A binder for this site on an alanine-zipper protein from Campylobacter faced a mixed chemical problem: the target's helices presented hydrophobic side chains among charged ones, bordered by loops with polar backbone groups. Covering hydrophobic surface is generally favorable, but burying a polar group without a partner carries a cost. All structures and binding effects described here were computed, and only experiments could confirm them.

Target sequence: MEKEQIIEVEIPNRLSGKMKRDGIERIARALPKATEDNMGDIPLWLLYDLAIVCYELNLQEELQKVLIEIQMNLEMKQEAKEMKIKADLAEQRAERAEQKAKEAKQIYQQAKSFMERMEKKYGV

Starting minibinder: SKEELKELFEKLKNTDDDDEIKSLSRRMYDILKASGDLDDIFLVINLFSDFAKEEGFDEVAEALDDIAKNRKSSIGSKIFMVIVIIYLFFRSR

Backbone model:
Amino acid sequence: MEKEQIIEVEIPNRLSGKMKRDGIERIARALPKATEDNMGDIPLWLLYDLAIVCYELNLQEELQKVLIEIQMNLEMKQEAKEMKIKADLAEQRAERAEQKAKEAKQIYQQAKSFMERMEKKYGV
Amino acid sequence: SKEELKELFEKLKNTDDDDEIKSLSRRMYDILKASGDLDDIFLVINLFSDFAKEEGFDEVAEALDDIAKNRKSSIGSKIFMVIVIIYLFFRSR
């Protein structure tokens, strides 16, 4: 079943003020590691900054590529959350089943002990 | 042209007007993109790397050198990365 997509792209106004020196050096360290062939490995914080730059410079084609990568990144995060929820529920079910097996074993041992006491006491 | 790229970079160094920084950065992008010539992007990289070193931004200069050395990236990717760094550098100072 195809997953319904809700495209909620909010471009932060992080460039509305002057960017501090630490901000440009952070981007400079991260950006050369990103290649056109490997855009999916760009962290989300950098994708947002790239989108803002593309928007401010009117780089429409590049902006579309960045927005697609943002959308894919957000979809992957949502899928990971859903898989986490499924895994946690399966773990809870396994823990509950294990507890029920322990309880059944205890009941069986109690019944067995009772039957052995009755056999010893009454000679059957 | 190489002469226009040099003139644009010189103007970038001497302005603090955000609208001018935007228009100069976009013009450099357009020239580099239309040229498609690695020598032109290397010219811009070298100009900016030298300036960044002079201004004490060694990590920016290092990033520019890394862009130039990367054999895997296309010329289009190099243009994009260099222009992003130029715009953010001059916008942020």

In the 93-residue starting design, helix 5 lay against the target's hydrophobic residues, with further contacts from helix 2, helix 4 and the loops. Each variant was made from the best design so far and compared with it.

## Variant 1: S25->A and K33->Y

Binder S25 only grazed target L57, as binder K33 did target E62. Substituting both left predicted binding about the same, and the starting design stayed. A25 remained marginal and Y33 found no lasting partner, suggesting that both positions lay at the fringe of the interface.

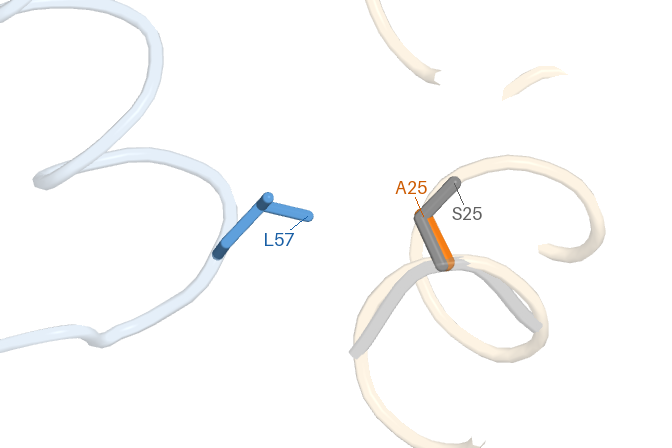
S25->A beside target L57, with the old side chain gray, the new one orange and the target residue blue. Throughout, dashed lines are the polar contacts of just the one model drawn; the text counts only contacts that most of the models share.

## Variant 2: R26->L and R91->H

Binder R26 hydrogen-bonded to the backbone of target L57 and N58 and rested on L59. Binder R91 bonded to the target's L15 backbone and formed a salt bridge with its E56. The result was a predicted loss, and the pair was dropped. L26 hardly reached the target, while H91 merely leaned on target L15. Losing the arginines' polar bonds was the likely cause, though their shares could not be separated.

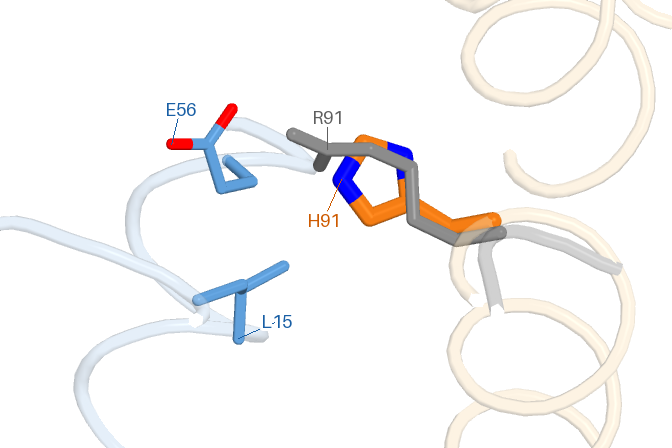
R91->H with target L15 and E56.

## Variant 3: K22->R and F89->W

Binder K22 lay against target E56 and L57, and binder F89 brushed target I24. The prediction hardly moved, so neither substitution was kept. R22 retained only target E56, while W89 settled onto target I24. These small changes may have cancelled or simply mattered little.

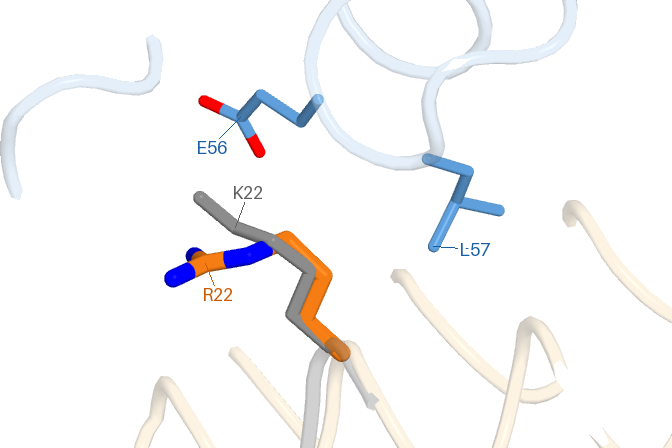
K22->R with target E56 and L57.

## Variant 4: I67->L and Y87->A

Binder I67 touched target P32, while binder Y87 covered target V53, E56 and L57 and hydrogen-bonded to E56. This variant brought a predicted loss and was discarded. L67 made no stable contact, and A87 only skimmed target V53 and L57. Removing the ring and its hydroxyl probably hurt, but so might the altered branching at position 67.

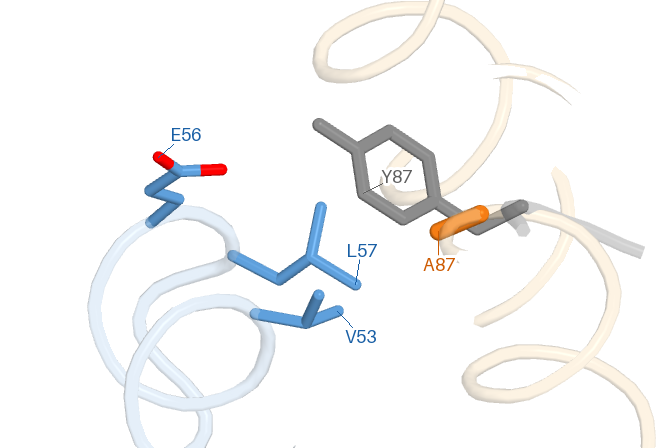
Y87->A with target V53, E56 and L57.

## Variant 5: F57->Y and M81->Q

Binder F57 rested on target R21, and binder M81 on target L31. Together the substitutions gave a predicted gain, and both were carried forward. Y57 kept the same partner. Q81 still touched target L31 but added hydrogen bonds to the backbone of L31 and A34. Glutamine has roughly methionine's reach and ends in an amide, which plausibly suited the backbone exposed where the target's helix gave way to a loop. A contribution from Y57 could not be excluded.

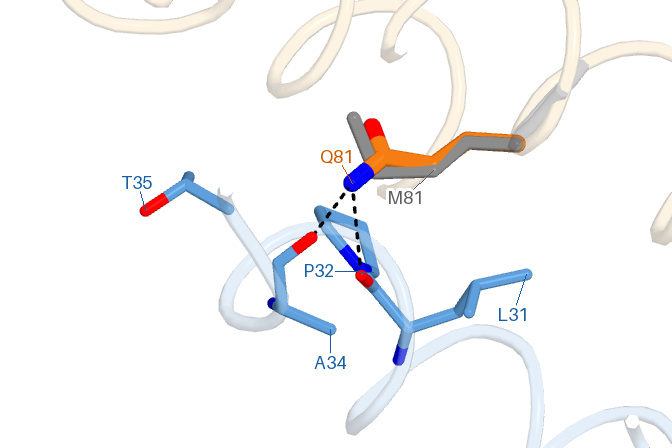
M81->Q with target L31, P32, A34 and T35.

## Variant 6: Y87->H and S92->L

Binder Y87 spanned target V53, E56 and L57. Binder S92 touched target M19 and I24 and hydrogen-bonded to the M19 backbone. A predicted loss followed, and neither substitution survived. H87 kept the hydrogen bond to target E56 but no longer packed against it, while L92 reached target L15 but gave up the backbone bond. The extra hydrophobic contact apparently did not repay the smaller ring, the missing hydroxyl on residue 92, or both.

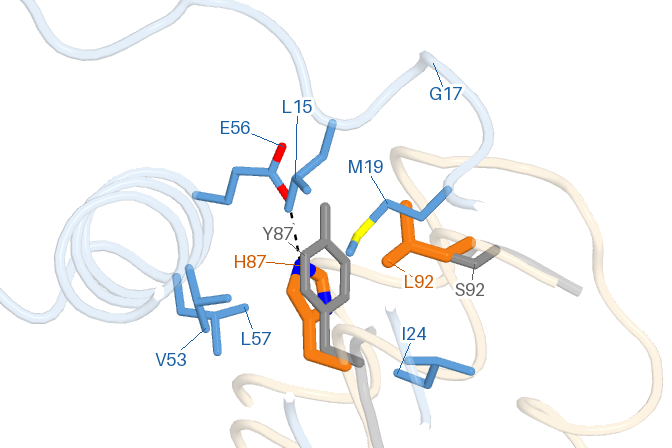
S92->L and Y87->H with target L15, M19, I24, V53, E56 and L57.

## Variant 7: S73->K and S77->M

Binder S73 and S77 scarcely reached target T35 and E36, respectively. Replacing them produced a predicted gain, and this became the best design so far. K73 hydrogen-bonded to the backbone of target P32 and A34, M77 lay across target T35 and E36, and binder S74 added a bond from its backbone to target E36. The longer side chains probably bridged a gap to this loop that the serines could not, although neither was tested alone.

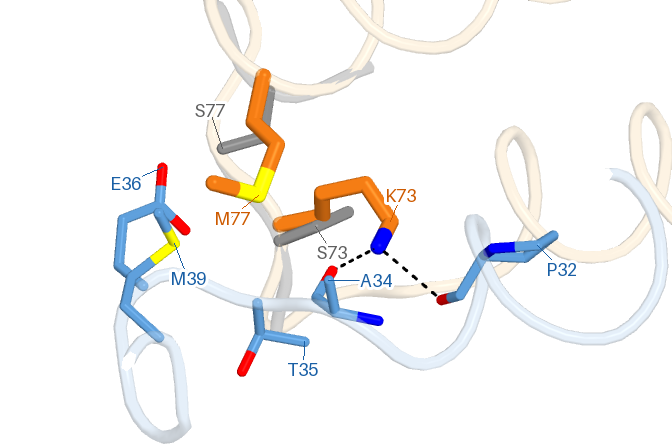
S73->K and S77->M with target P32, A34, T35, E36 and M39.

## Variant 8: E59->A and F80->L

Binder E59 formed a salt bridge with target R29 but sat near the like charge of target E25. Binder F80 contacted target L50, C54, L59 and E62. Predicted binding was essentially unchanged, and the pair was not adopted. A59 touched target E25, and L80 kept only target E62. Relief of charge repulsion may have offset the lost salt bridge and aromatic packing.

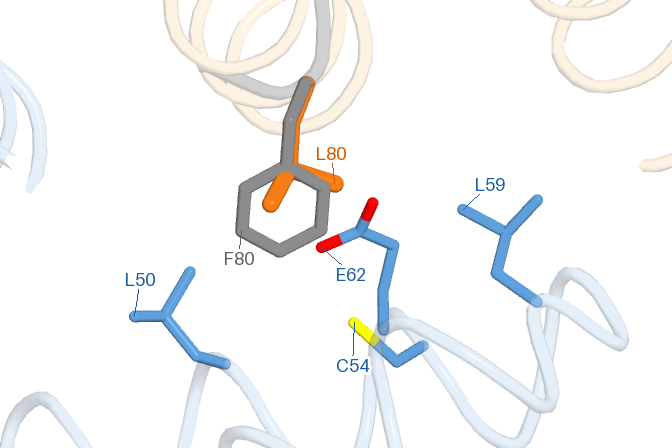
F80->L with target L50, C54, L59 and E62.

## Variant 9: R26->K and F42->L

Binder R26 bonded to the backbone of target L57 and N58, whereas binder F42, in helix 3, had no consistent target partner. The predicted effect was neutral, so nothing was carried forward. K26 lost the backbone bonds but lay along target N58 and L59, and L42 stayed out of contact. Those bonds therefore seemed dispensable when a long, positive side chain remained.

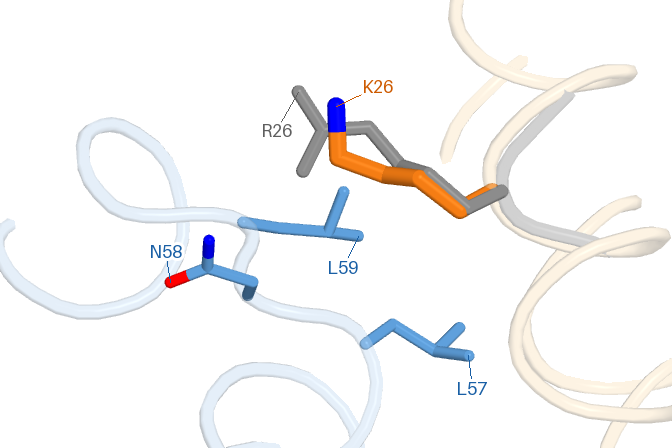
R26->K with target L57, N58 and L59.

## Variant 10: R26->K and E59->D

The same substitution of the backbone-binding R26 was paired with a shortening of binder E59, which sat by target E25 and R29. The prediction held level, and the best design so far stood. K26 rested on target L57, N58 and L59. D59 preserved both the salt bridge to target R29 and the unfavorable proximity to target E25, so the balance of charges probably changed little.

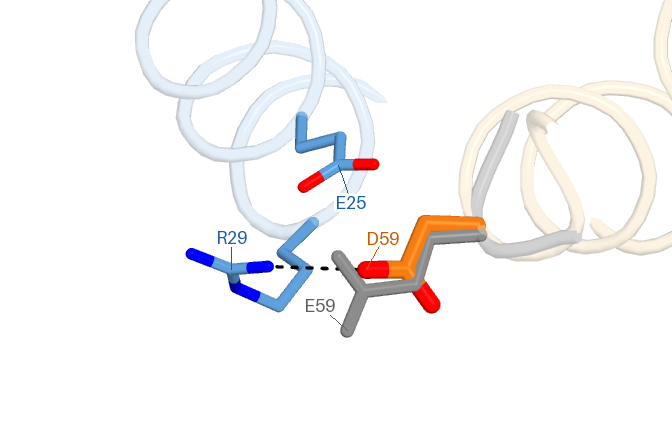
E59->D with target E25 and R29.

## Variant 11: K73->S and Q81->M

Binder K73 bonded to the target backbone at P32 and A34, and binder Q81 did so at L31 and A34. Restoring the starting residues caused a predicted loss, so K73 and Q81 stayed. M81 still touched target L31, but all those bonds vanished, as did the ones between binder S74 and target E36. Since Y57 and M77 were still present, this pointed to the value of the polar pair, without distinguishing its members.

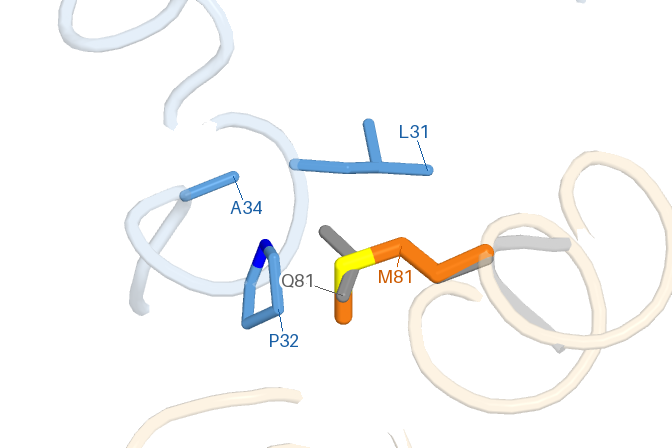
Q81->M with target L31, P32 and A34.

## Variant 12: R26->Y and I67->F

Binder R26 held the backbone of target L57 and N58, and binder I67 sat on target P32. Introducing aromatic rings at both positions led to a large predicted loss, and the variant was set aside. Y26 touched only target L59. F67 still met target P32, but contacts shifted elsewhere, with binder M77 leaving target T35. The rigid, bulky rings may have disturbed how the whole binder was seated.

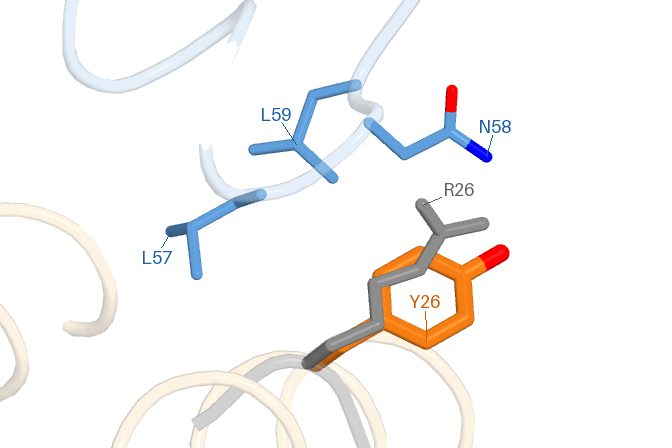
R26->Y with target L57, N58 and L59.

## Variant 13: S25->Y and Q81->K

Binder S25 now rested on target L57, while binder Q81 bonded to the backbone of target L31 and A34. The predicted loss was large, and neither substitution was retained. Y25 only grazed target L57. K81 bonded instead to the backbone of target P32, and binder K73 lost its own bond there. The two lysines may have competed for one carbonyl, though a poorly accommodated tyrosine could also have been responsible.

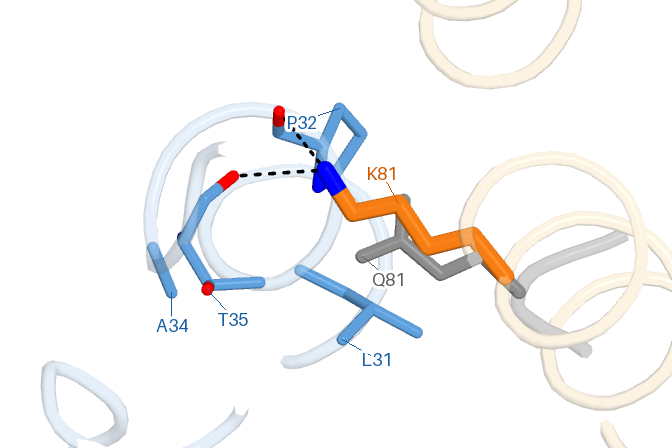
Q81->K with target L31, P32, A34 and T35.

## Variant 14: E59->V and I85->L

Binder E59 still paired with target R29 close to the acidic E25, and binder I85 touched target L31. This variant yielded a predicted gain and became the best design so far. V59 packed against target E25 and R29, while L85 reached target A28 as well as L31. Valine plausibly removed repulsion while covering the hydrocarbon stems of both charged residues, but the leucine's wider contact may have mattered too.

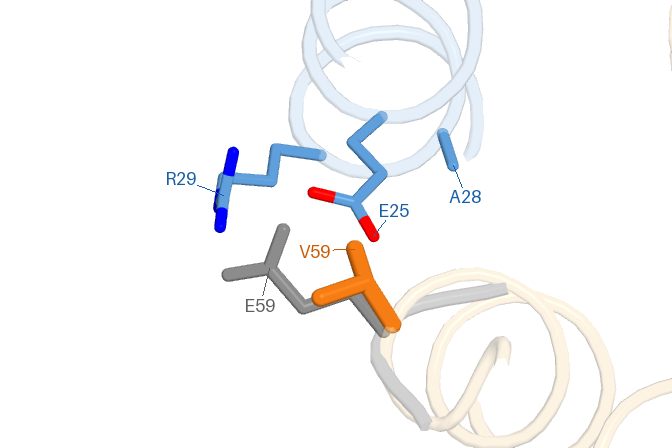
E59->V with target E25, A28 and R29.

## Variant 15: A63->W and I67->M

Binder A63 fitted against target A28 and P32, with binder I67 also on that proline. A large predicted loss ruled this pair out. W63 added contact with target L31 and a bond to the target's A28 backbone, yet M67 had no stable partner, and binder V84 and L85 both lost target L31. Tryptophan may have acted as a wedge, gaining contacts at the expense of helix 5.

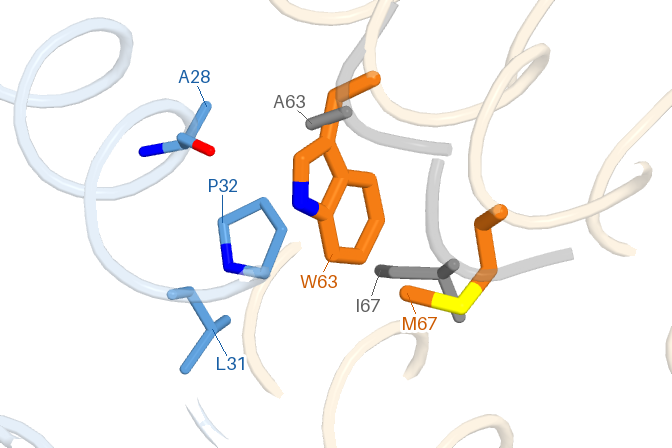
A63->W and I67->M with target A28, L31 and P32.

## Variant 16: K33->H and L88->K

Binder K33 brushed target E62, and binder L88 sat among target L15, I27 and V53. No appreciable change was predicted, and the substitutions were left behind. H33 made no lasting contact. K88 kept target I27 and V53, perhaps because its methylene chain stood in for leucine. Both it and binder R91 lost target L15, however, and the contacts did not explain why that was tolerated.

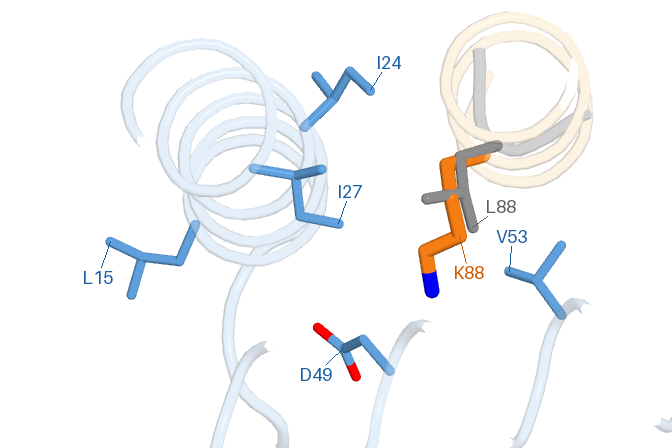
L88->K with target L15, I24, I27, D49 and V53.

## Variant 17: V84->L and Y87->W

Binder V84 touched target L31 and L50, and binder Y87 hydrogen-bonded to target E56 while covering V53 and L57. Enlarging both resulted in a predicted loss, so neither change was kept. L84 traded target L31 for V53, and W87 preserved the ring's packing partners but lost the hydrogen bond. Either change could have accounted for the decline.

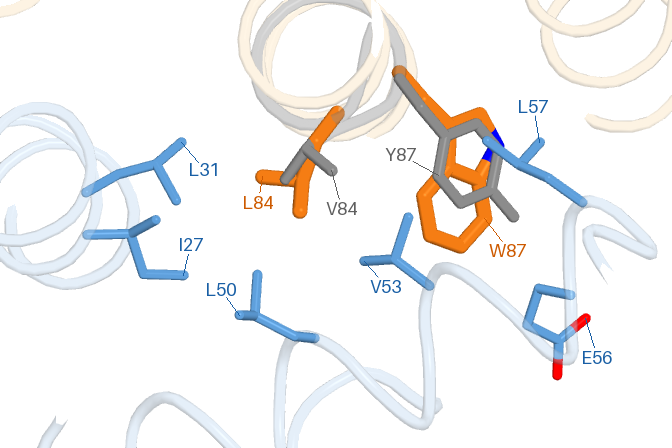
Y87->W and V84->L with target I27, L31, L50, V53, E56 and L57.

## The design and the target's preferences

Variant 14 was the best overall, with a large predicted gain over the start. It carried F57->Y, E59->V, S73->K, S77->M, M81->Q and I85->L.

Final sequence: SKEELKELFEKLKNTDDDDEIKSLSRRMYDILKASGDLDDIFLVINLFSDFAKEEGYDVVAEALDDIAKNRKKSIGMKIFQVIVLIYLFFRSR

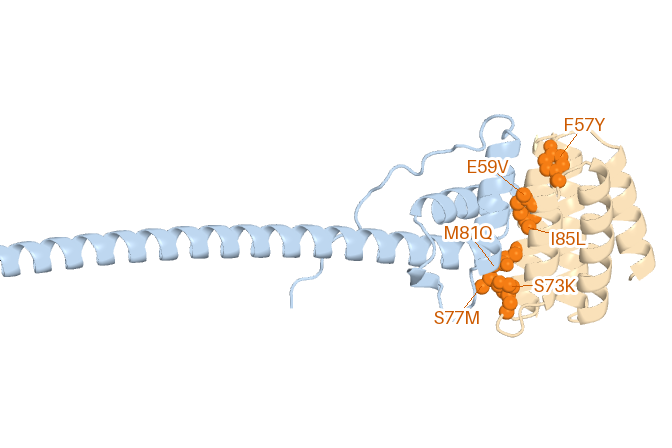
The final complex, with the target pale blue, the binder pale orange and side chains that differ from the start as orange spheres.

The predictions favored a hydrophobic center on helix 5, where binder F80, V84, L85 and L88 covered the target's I27, L31, L50 and V53, although variants with L80 or K88 were tolerated. At binder position 87 they favored tyrosine, which offered both a ring and a hydrogen bond to target E56. Along target L31 to E36, they preferred long side chains, with binder K73 and Q81 donating hydrogen bonds to the backbone and M77 packing alongside.

Elsewhere on the binder, the favored designs had an uncharged valine at 59, a small residue at 63, isoleucine at 67, a long positive side chain at 26 and arginine at 91. Because substitutions came in pairs, the things to avoid were tentative: predicted losses accompanied aromatic bulk at binder positions 25, 26, 63 and 67, lysine at 81, and every replacement of Y87 tried.